# A minibinder for an ESAT-6-like protein

The target was an ESAT-6-like protein from Clostridia.

Target sequence: MKFRINYSKVMSQADEISDQASQLASQIQKLQQMEQDCRSIWKGEAAEAFLAKLVALRSEMSQTRSQMSTLANTIRTCAKRIQREDEEAAEKAASLAASLGASLGR

Starting binder: MSKKRFEAAGKQVDKAGDTWKTQVKQLIKRTQKAIEKEIEGGDDDDDDDDFEQVLKKAAKKLDKINKNLLKRLDKALDKALDDDDDDDDD

Backbone model:
């Protein structure tokens, strides 16, 4: 009976994606602080338009961070289900083989 | 004076954001599709990369895409803070 995935490796890969989401969150905070600092210094319509573009991008970065976290959790949930199903199939195959062996053992 | 500086920096932010959004959205979608395929059948066709290799490549590519965005944002902020001192290429 063949297992469809390497469970430990898939879970580790989900953790790597979660780590990327955490790193993105840290950069979003840094960008937000820079925007606040720049607002106290930069004046005028062009500066405000530039900062508005940064705010819009930061919003997209935040949405993407959430999507990355959701993706990592989806990977984990699916890996657990696949592993459970394959373990159950392997157990049924082993039980059948044991039953056949007992029947033929005469 | 400062209008040109902020307008040039804004174009860089727009470009960087558009590229990043497209790349990340595509990557997330491809990864979700690979997960759905694995759930539906336990497909043992491996013409493409197997499921585990797809996830590894996705994590590496996300890292590169995000780092490239941050580099381009740093350049845009430098341009907004500086005068008209831009160079030839990014």
């Amino acid at each position: 009976m063949k297992f469809r995935i390497n469970y430990s490796k898939v879970m580790s890969q989900a953790d790597e994606i979660s780590d990327q989401a955490s790193q993105l969150a840290s950069q979003i905070q840094k960008l937000q602080q820079m925007e606040q600092d720049c607002r106290s210094i930069w004046k005028g319509e062009a500066a405000e338009a530039f900062l508005a573009k940064l705010v819009a991008l930061r919003s997209e970065m935040s949405q993407t961070r959430s999507q990355m976290s959701t993706l990592a959790n989806t990977i984990r949930t699916c890996a657990k289900r696949i592993q459970r199903e394959d373990e159950e199939a392997a157990e049924k195959a082993a039980s059948l083989a044991a039953s056949l062996g007992a029947s033929l053992g005469r | 004076m400062s209008k040109k500086r902020f307008e040039a920096a804004g174009k860089q932010v727009d470009k960087a954001g558009d590229t990043w959004k497209t790349q990340v959205k595509q990557l997330i979608k491809r990864t979700q599709k690979a997960i759905e395929k694995e759930i539906e059948g336990g497909d043992d066709d491996d013409d493409d990369d197997d499921f585990e290799q797809v996830l590894k490549k996705a994590a590496k590519k996300l890292d590169k895409i995000n780092k490239n965005l941050l580099k381009r944002l740093d350049k845009a902020l430098d341009k907004a803070l500086d005068d008209d001192d831009d160079d030839d290429d990014d």

Every structure and every effect on binding described here was computed rather than measured.

## Along the binder's two helices

The first mutant carried K25Q, replacing a lysine in the binder's first helix that had no lasting contact with the target. Predicted affinity rose relative to the starting design, and the swap was kept. The glutamine only grazed the target's Gln67, too little to explain the gain with confidence.

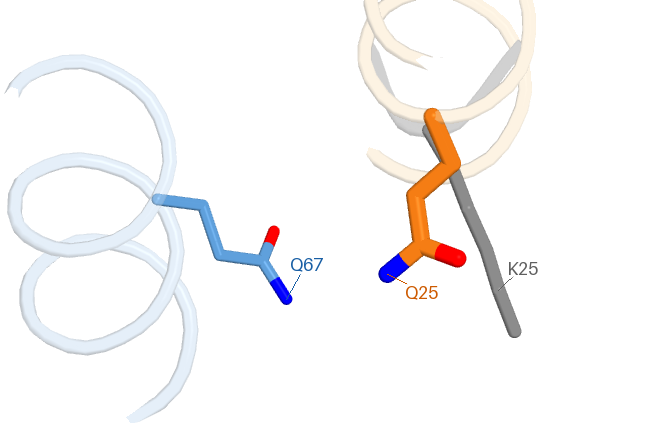
K25Q beside target Gln67, with the old side chain in gray, the new one in orange and the target residue in blue. Dashes in these pictures mark polar contacts in a single prediction; the text counts only contacts that most of the models share.

F6M replaced a ring that lay against the target's Trp42, Ala46, Ala47 and Phe50. With methionine there, affinity was predicted to fall, so the binder kept Phe6. Methionine held the other contacts but lost Phe50, suggesting that this aromatic patch is better covered by a broad ring than by a flexible chain.

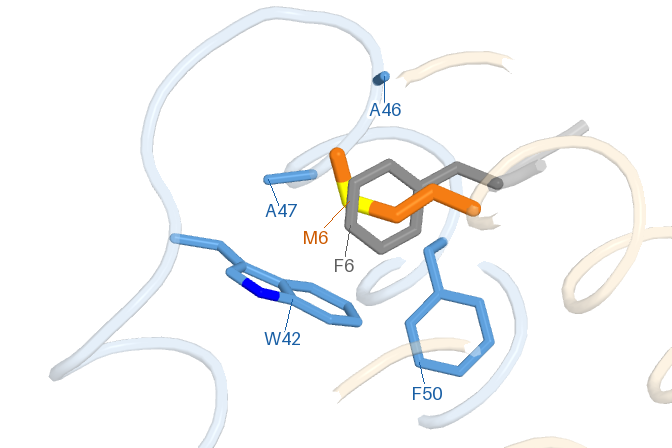
F6M among target Trp42, Ala46, Ala47 and Phe50.

In the second helix, E52D shortened a glutamate that touched target Asn6 and Val10 and hydrogen-bonded to the Asn6 backbone. Its computed affinity trailed that of the best design so far. Aspartate only skimmed that surface; it has the same charge, but probably lacked the reach for the hydrogen bond.

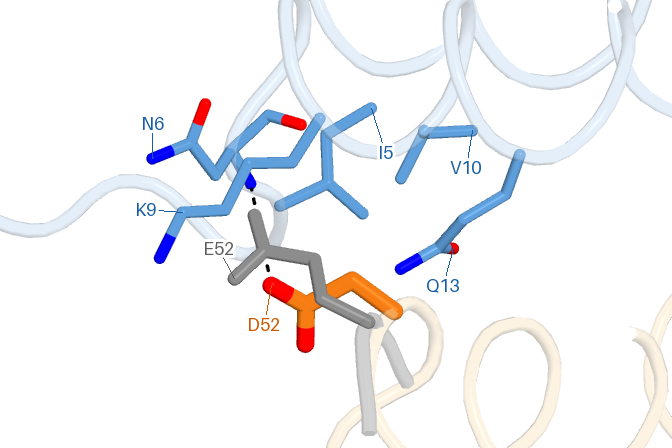
E52D near target Asn6, Val10 and Gln13.

K3E/L55F/L69F changed the binder's Lys3, which rested on target Ala46; its Leu55, on target Val10, Gln13 and Ile75; and its Leu69, on target Met61. Together the swaps had a roughly neutral influence on modelled binding and were dropped. Each new side chain retained the old partners, and binder Phe69 added target Leu57, though gains and losses may have cancelled.

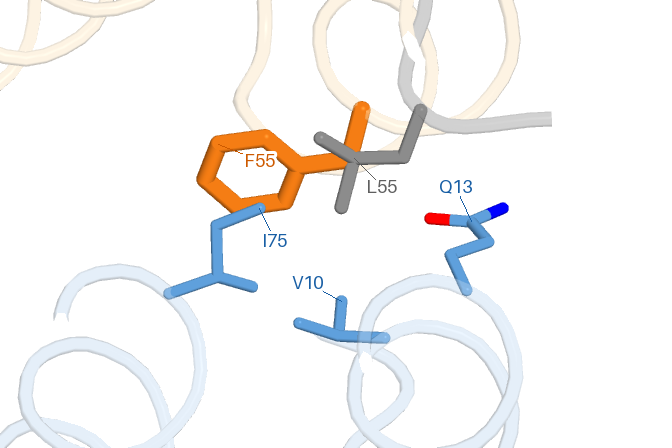
L55F against target Val10, Gln13 and Ile75.

## The middle of the interface

L62F replaced a second-helix leucine lying against the target's Ile17 and Met68. With this swap, the binder was expected to bind far more tightly, and it became the best design so far. The ring kept both partners and also reached target Gln20 and Leu71, apparently filling a largely hydrophobic space between the target's helices that leucine had left open.

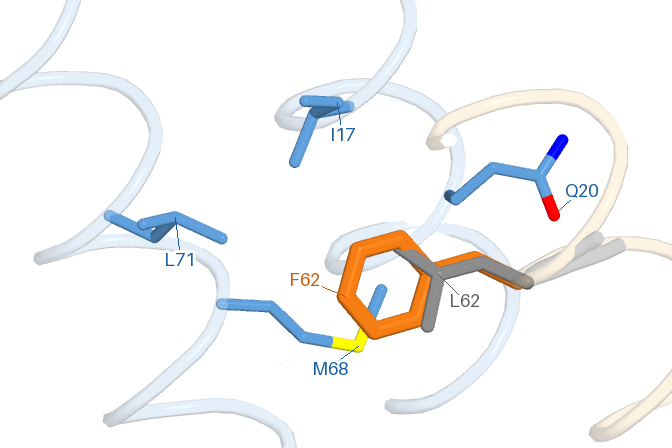
L62F among target Ile17, Gln20, Met68 and Leu71.

T31I/L73Y/A76M altered the binder's Thr31, which touched target Leu71; its Leu73, which touched target Leu57; and its Ala76, which just brushed target Phe50. For this mutant, predicted affinity fell sharply. No reliable bound arrangement emerged, so there were no contacts to interpret. The larger side chains may have crowded the interface, but none could be blamed individually.

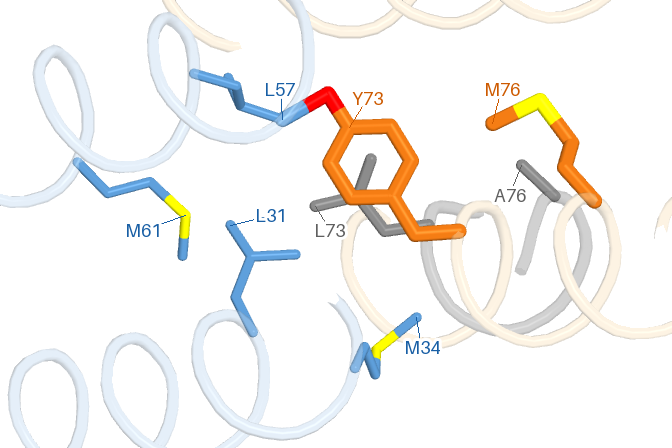
L73Y and A76M with target Leu31, Met34, Leu57 and Met61.

N66R put a long, charged side chain where asparagine had lightly touched the target's Gln20, Leu24 and Met68. A binder carrying it was predicted to lose affinity. Yet the arginine hydrogen-bonded to target Gln20, Gln23 and Gln27 and lay along Leu24. Elsewhere, binder Trp20 lost target Leu57 and binder Gln25 lost a hydrogen bond to target Gln67, so accommodating arginine may have cost more than its bonds returned.

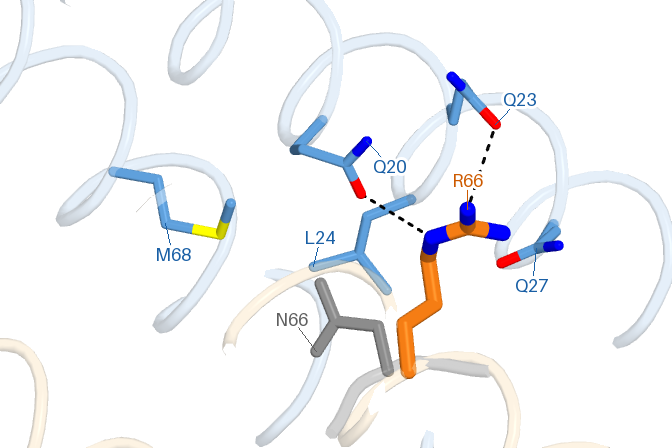
N66R beside target Gln20, Gln23, Leu24 and Gln27.

L70P replaced a second-helix leucine that leaned on the target's Gln27. The predicted affinity lagged far behind that of the best design so far. Proline still touched Gln27, although binder Ala80 came away from target Phe50. The likely cause lay in the backbone, since proline cannot donate a helical hydrogen bond and tends to bend a helix.

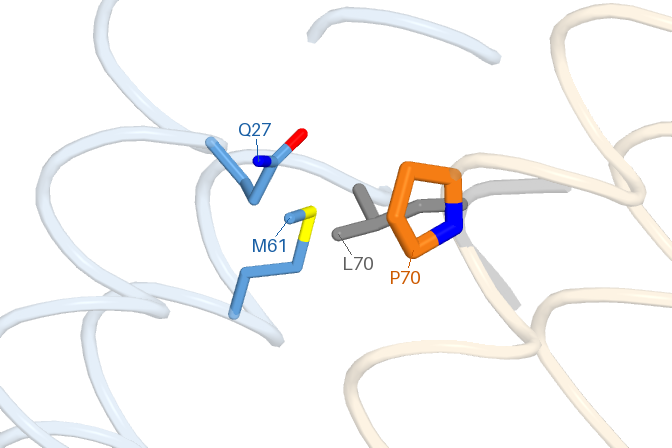
L70P with target Gln27 and Met61.

## Around the target's Trp42 and Phe50

E7R/L77W/A80L changed the binder's Glu7, which had no consistent partner; its Leu77, against target Met34 and Phe50; and its Ala80, against target Trp42 and Phe50. The combination favored binding in the prediction, and all three swaps were carried forward. Binder Trp77 kept its partners and added target Asp37, Cys38 and Trp42, while binder Leu80 held the alanine's contacts and Arg7 stayed unengaged. Wider coverage of this mostly hydrophobic patch plausibly helped, but no swap was tested alone.

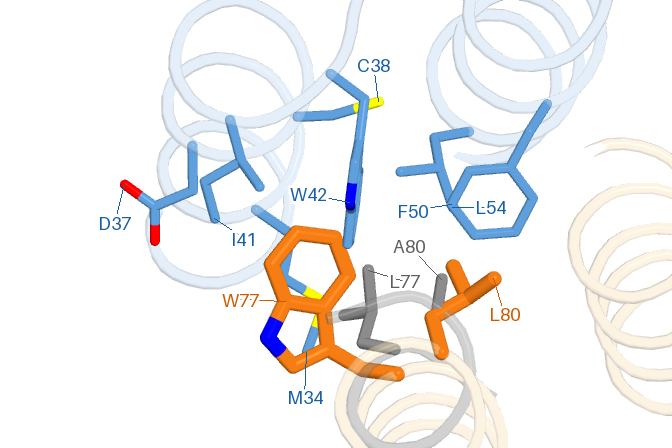
L77W and A80L against target Met34, Asp37, Cys38, Trp42 and Phe50.

G10A added a methyl group where the binder's glycine had scarcely reached target Phe50 and Lys53. With it, the binder was expected to bind about as tightly, and glycine stayed. Alanine settled against Phe50, and binder Asp74 gained a salt bridge to target Lys30, apparently without net benefit.

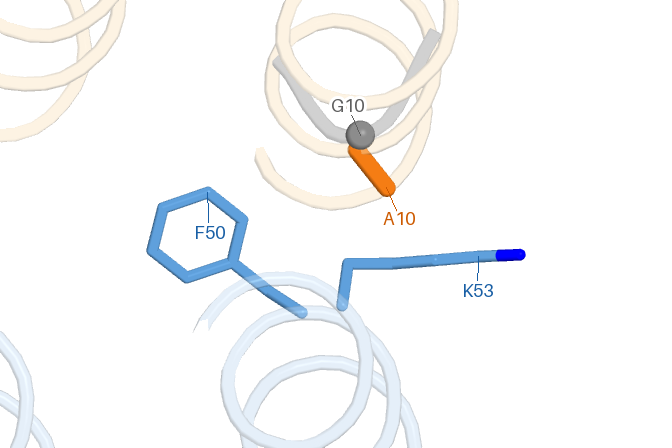
G10A near target Phe50 and Lys53.

## The end of the first helix and the loop

T31W greatly enlarged the binder threonine that sat on target Leu71. For this mutant, computed affinity fell relative to the best design so far. Tryptophan instead met target Ile17, Gln20 and Met68, already partners of binder Phe62, and binder Ile35 lost target Thr74 and Cys78. The bulky ring probably shifted the helix from its seat.

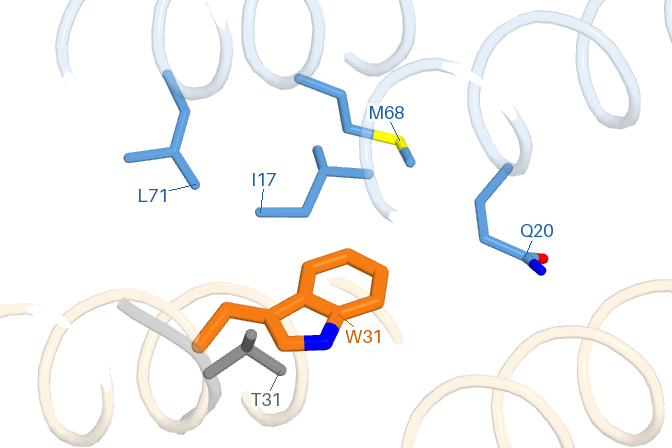
T31W with target Ile17, Gln20, Met68 and Leu71, the old binder superimposed on the new pose.

I39A trimmed an isoleucine that touched the target's Cys78. With alanine there, affinity was predicted to hold steady, and the swap was not adopted. Alanine made only glancing contact with target Cys78 and Arg81, which suggested that packing at this edge contributed little.

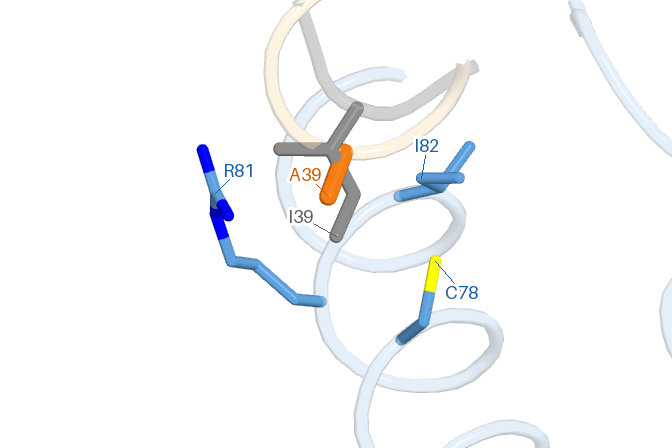
I39A near target Cys78, Arg81 and Ile82.

G42P replaced a glycine in the binder's loop that made no persistent target contact. The modelled affinity about equalled that of the best design so far, which was left unchanged. Proline found no partner either, and the loop presumably absorbed its stiffness.

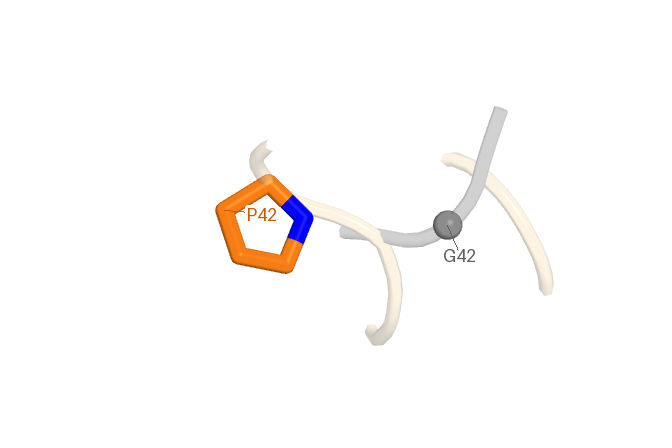
G42P, with the old binder superimposed on the new pose and no target residue near enough to draw.

## Across the target's helices

N66R was tried again on the updated binder, where the asparagine faintly contacted target Gln20, Leu24, Gln27 and Met68. The swap again disfavored predicted binding. Arginine hydrogen-bonded to target Gln20 and Gln23, but binder Trp20 lost target Leu57 and Glu60, and binder Phe62 lost target Ile17. In both backgrounds, new polar bonds seemed to come at the expense of existing packing.

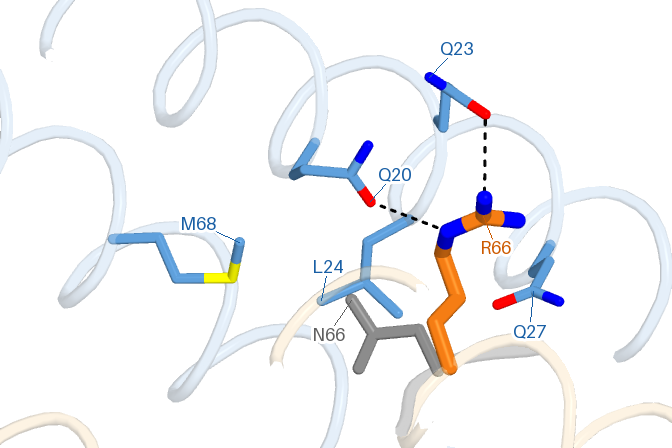
N66R among target Gln20, Gln23, Leu24, Gln27 and Met68.

A59P replaced a second-helix alanine resting on the target's Glu16. With this swap, the binder was expected to bind about as tightly, and alanine was retained. Proline kept Glu16 and added target Ile17. Its position earlier in the helix may have made it less disruptive than L70P, though the contacts did not settle this.

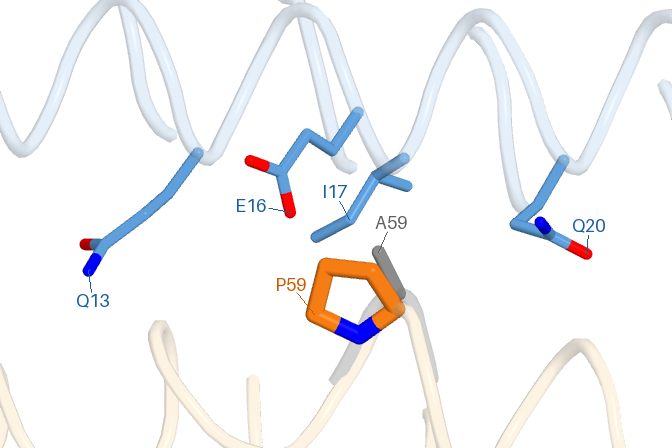
A59P beside target Gln13, Glu16, Ile17 and Gln20.

W20L/E38D/L73I changed the binder's Trp20, which spanned target Leu57, Glu60, Met61 and Thr64; its Glu38, on target Ile5; and its Leu73, on target Leu57. For this mutant, predicted affinity dropped steeply. Binder Leu20 no longer reached Leu57 and binder Asp38 had no stable partner, although binder Ile73 added target Leu31, Met34 and Met61. Binder Trp77 also lost target Phe50. Removing the broad ring at position 20 was a plausible cause, but could not be separated from the other swaps.

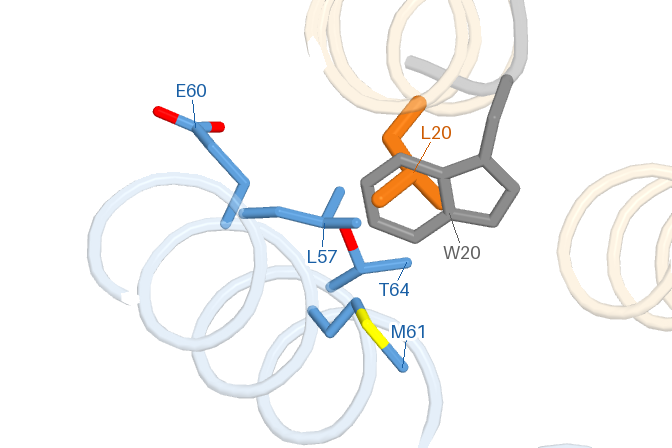
W20L against target Leu57, Glu60, Met61 and Thr64.

A58W enlarged an alanine that touched the target's Ile17. A binder carrying it was predicted to have lower affinity. Tryptophan contacted target Ile17 and Met68, while binder Phe62 lost Ile17, binder Phe51 lost target Ile5 and binder Trp20 lost target Leu57. The new ring probably competed for space that Phe62 already filled.

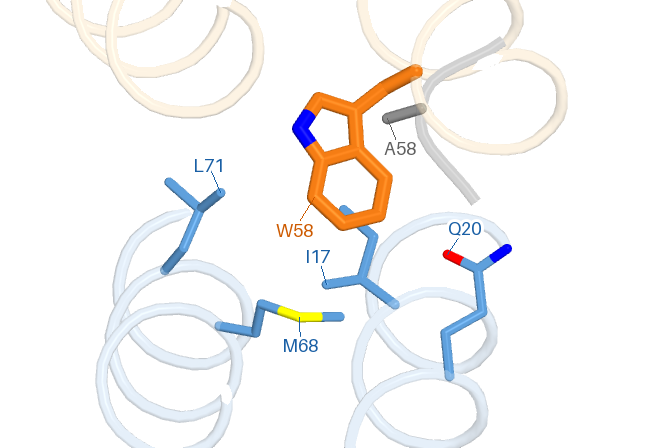
A58W among target Ile17, Gln20, Met68 and Leu71.

G17E replaced a first-helix glycine that had only brushed the target's Leu57. Its computed affinity roughly matched that of the best design so far, and it was not kept. Glutamate lay against Leu57 but also approached target Glu60, so repulsion between like charges may have offset the added packing.

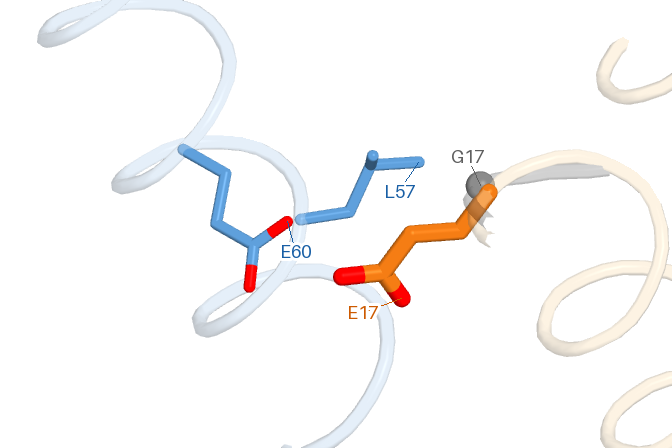
G17E near target Leu57 and Glu60.

## The whole interface

The best design overall carried E7R/K25Q/L62F/L77W/A80L. It was predicted to bind far better than the starting binder, with a confidently modelled interface in which binder Gln25 hydrogen-bonded to target Gln67.

Final binder: MSKKRFRAAGKQVDKAGDTWKTQVQQLIKRTQKAIEKEIEGGDDDDDDDDFEQVLKKAAKKFDKINKNLLKRLDKAWDKLLDDDDDDDDD

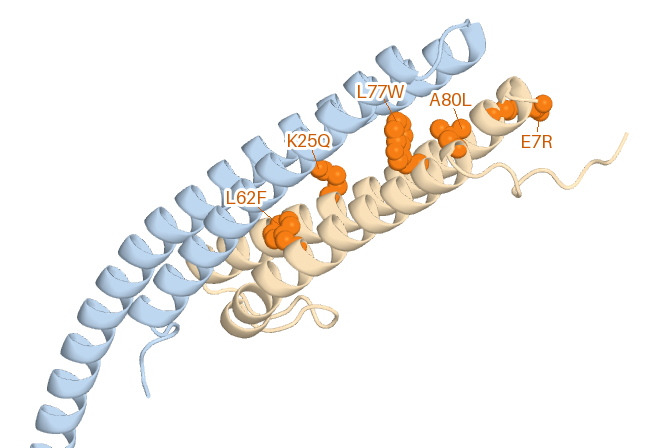
The final complex, with the target in pale blue, the binder in pale orange and side chains that differ from the start as orange spheres.

The predictions favored aromatic side chains spaced along the target's hydrophobic face. The clearest cases were binder Phe62, between target Ile17, Met68 and Leu71, and binder Phe6, against target Trp42 and Phe50. Binder Trp77 and Leu80 on that same aromatic patch, and binder Trp20 over target Leu57 and Met61, were supported only by combined swaps. Among the binder's polar positions, the predictions preferred glutamine at 25 and, at 52, a glutamate long enough to reach the backbone of target Asn6.

They disfavored tryptophan at binder positions 31 and 58, where it encroached on the partners of Phe62, as well as arginine at 66 and proline at 70, although proline was tolerated at 42 and 59. Added bulk appeared to pay only where it covered more of the target without displacing the packing already there.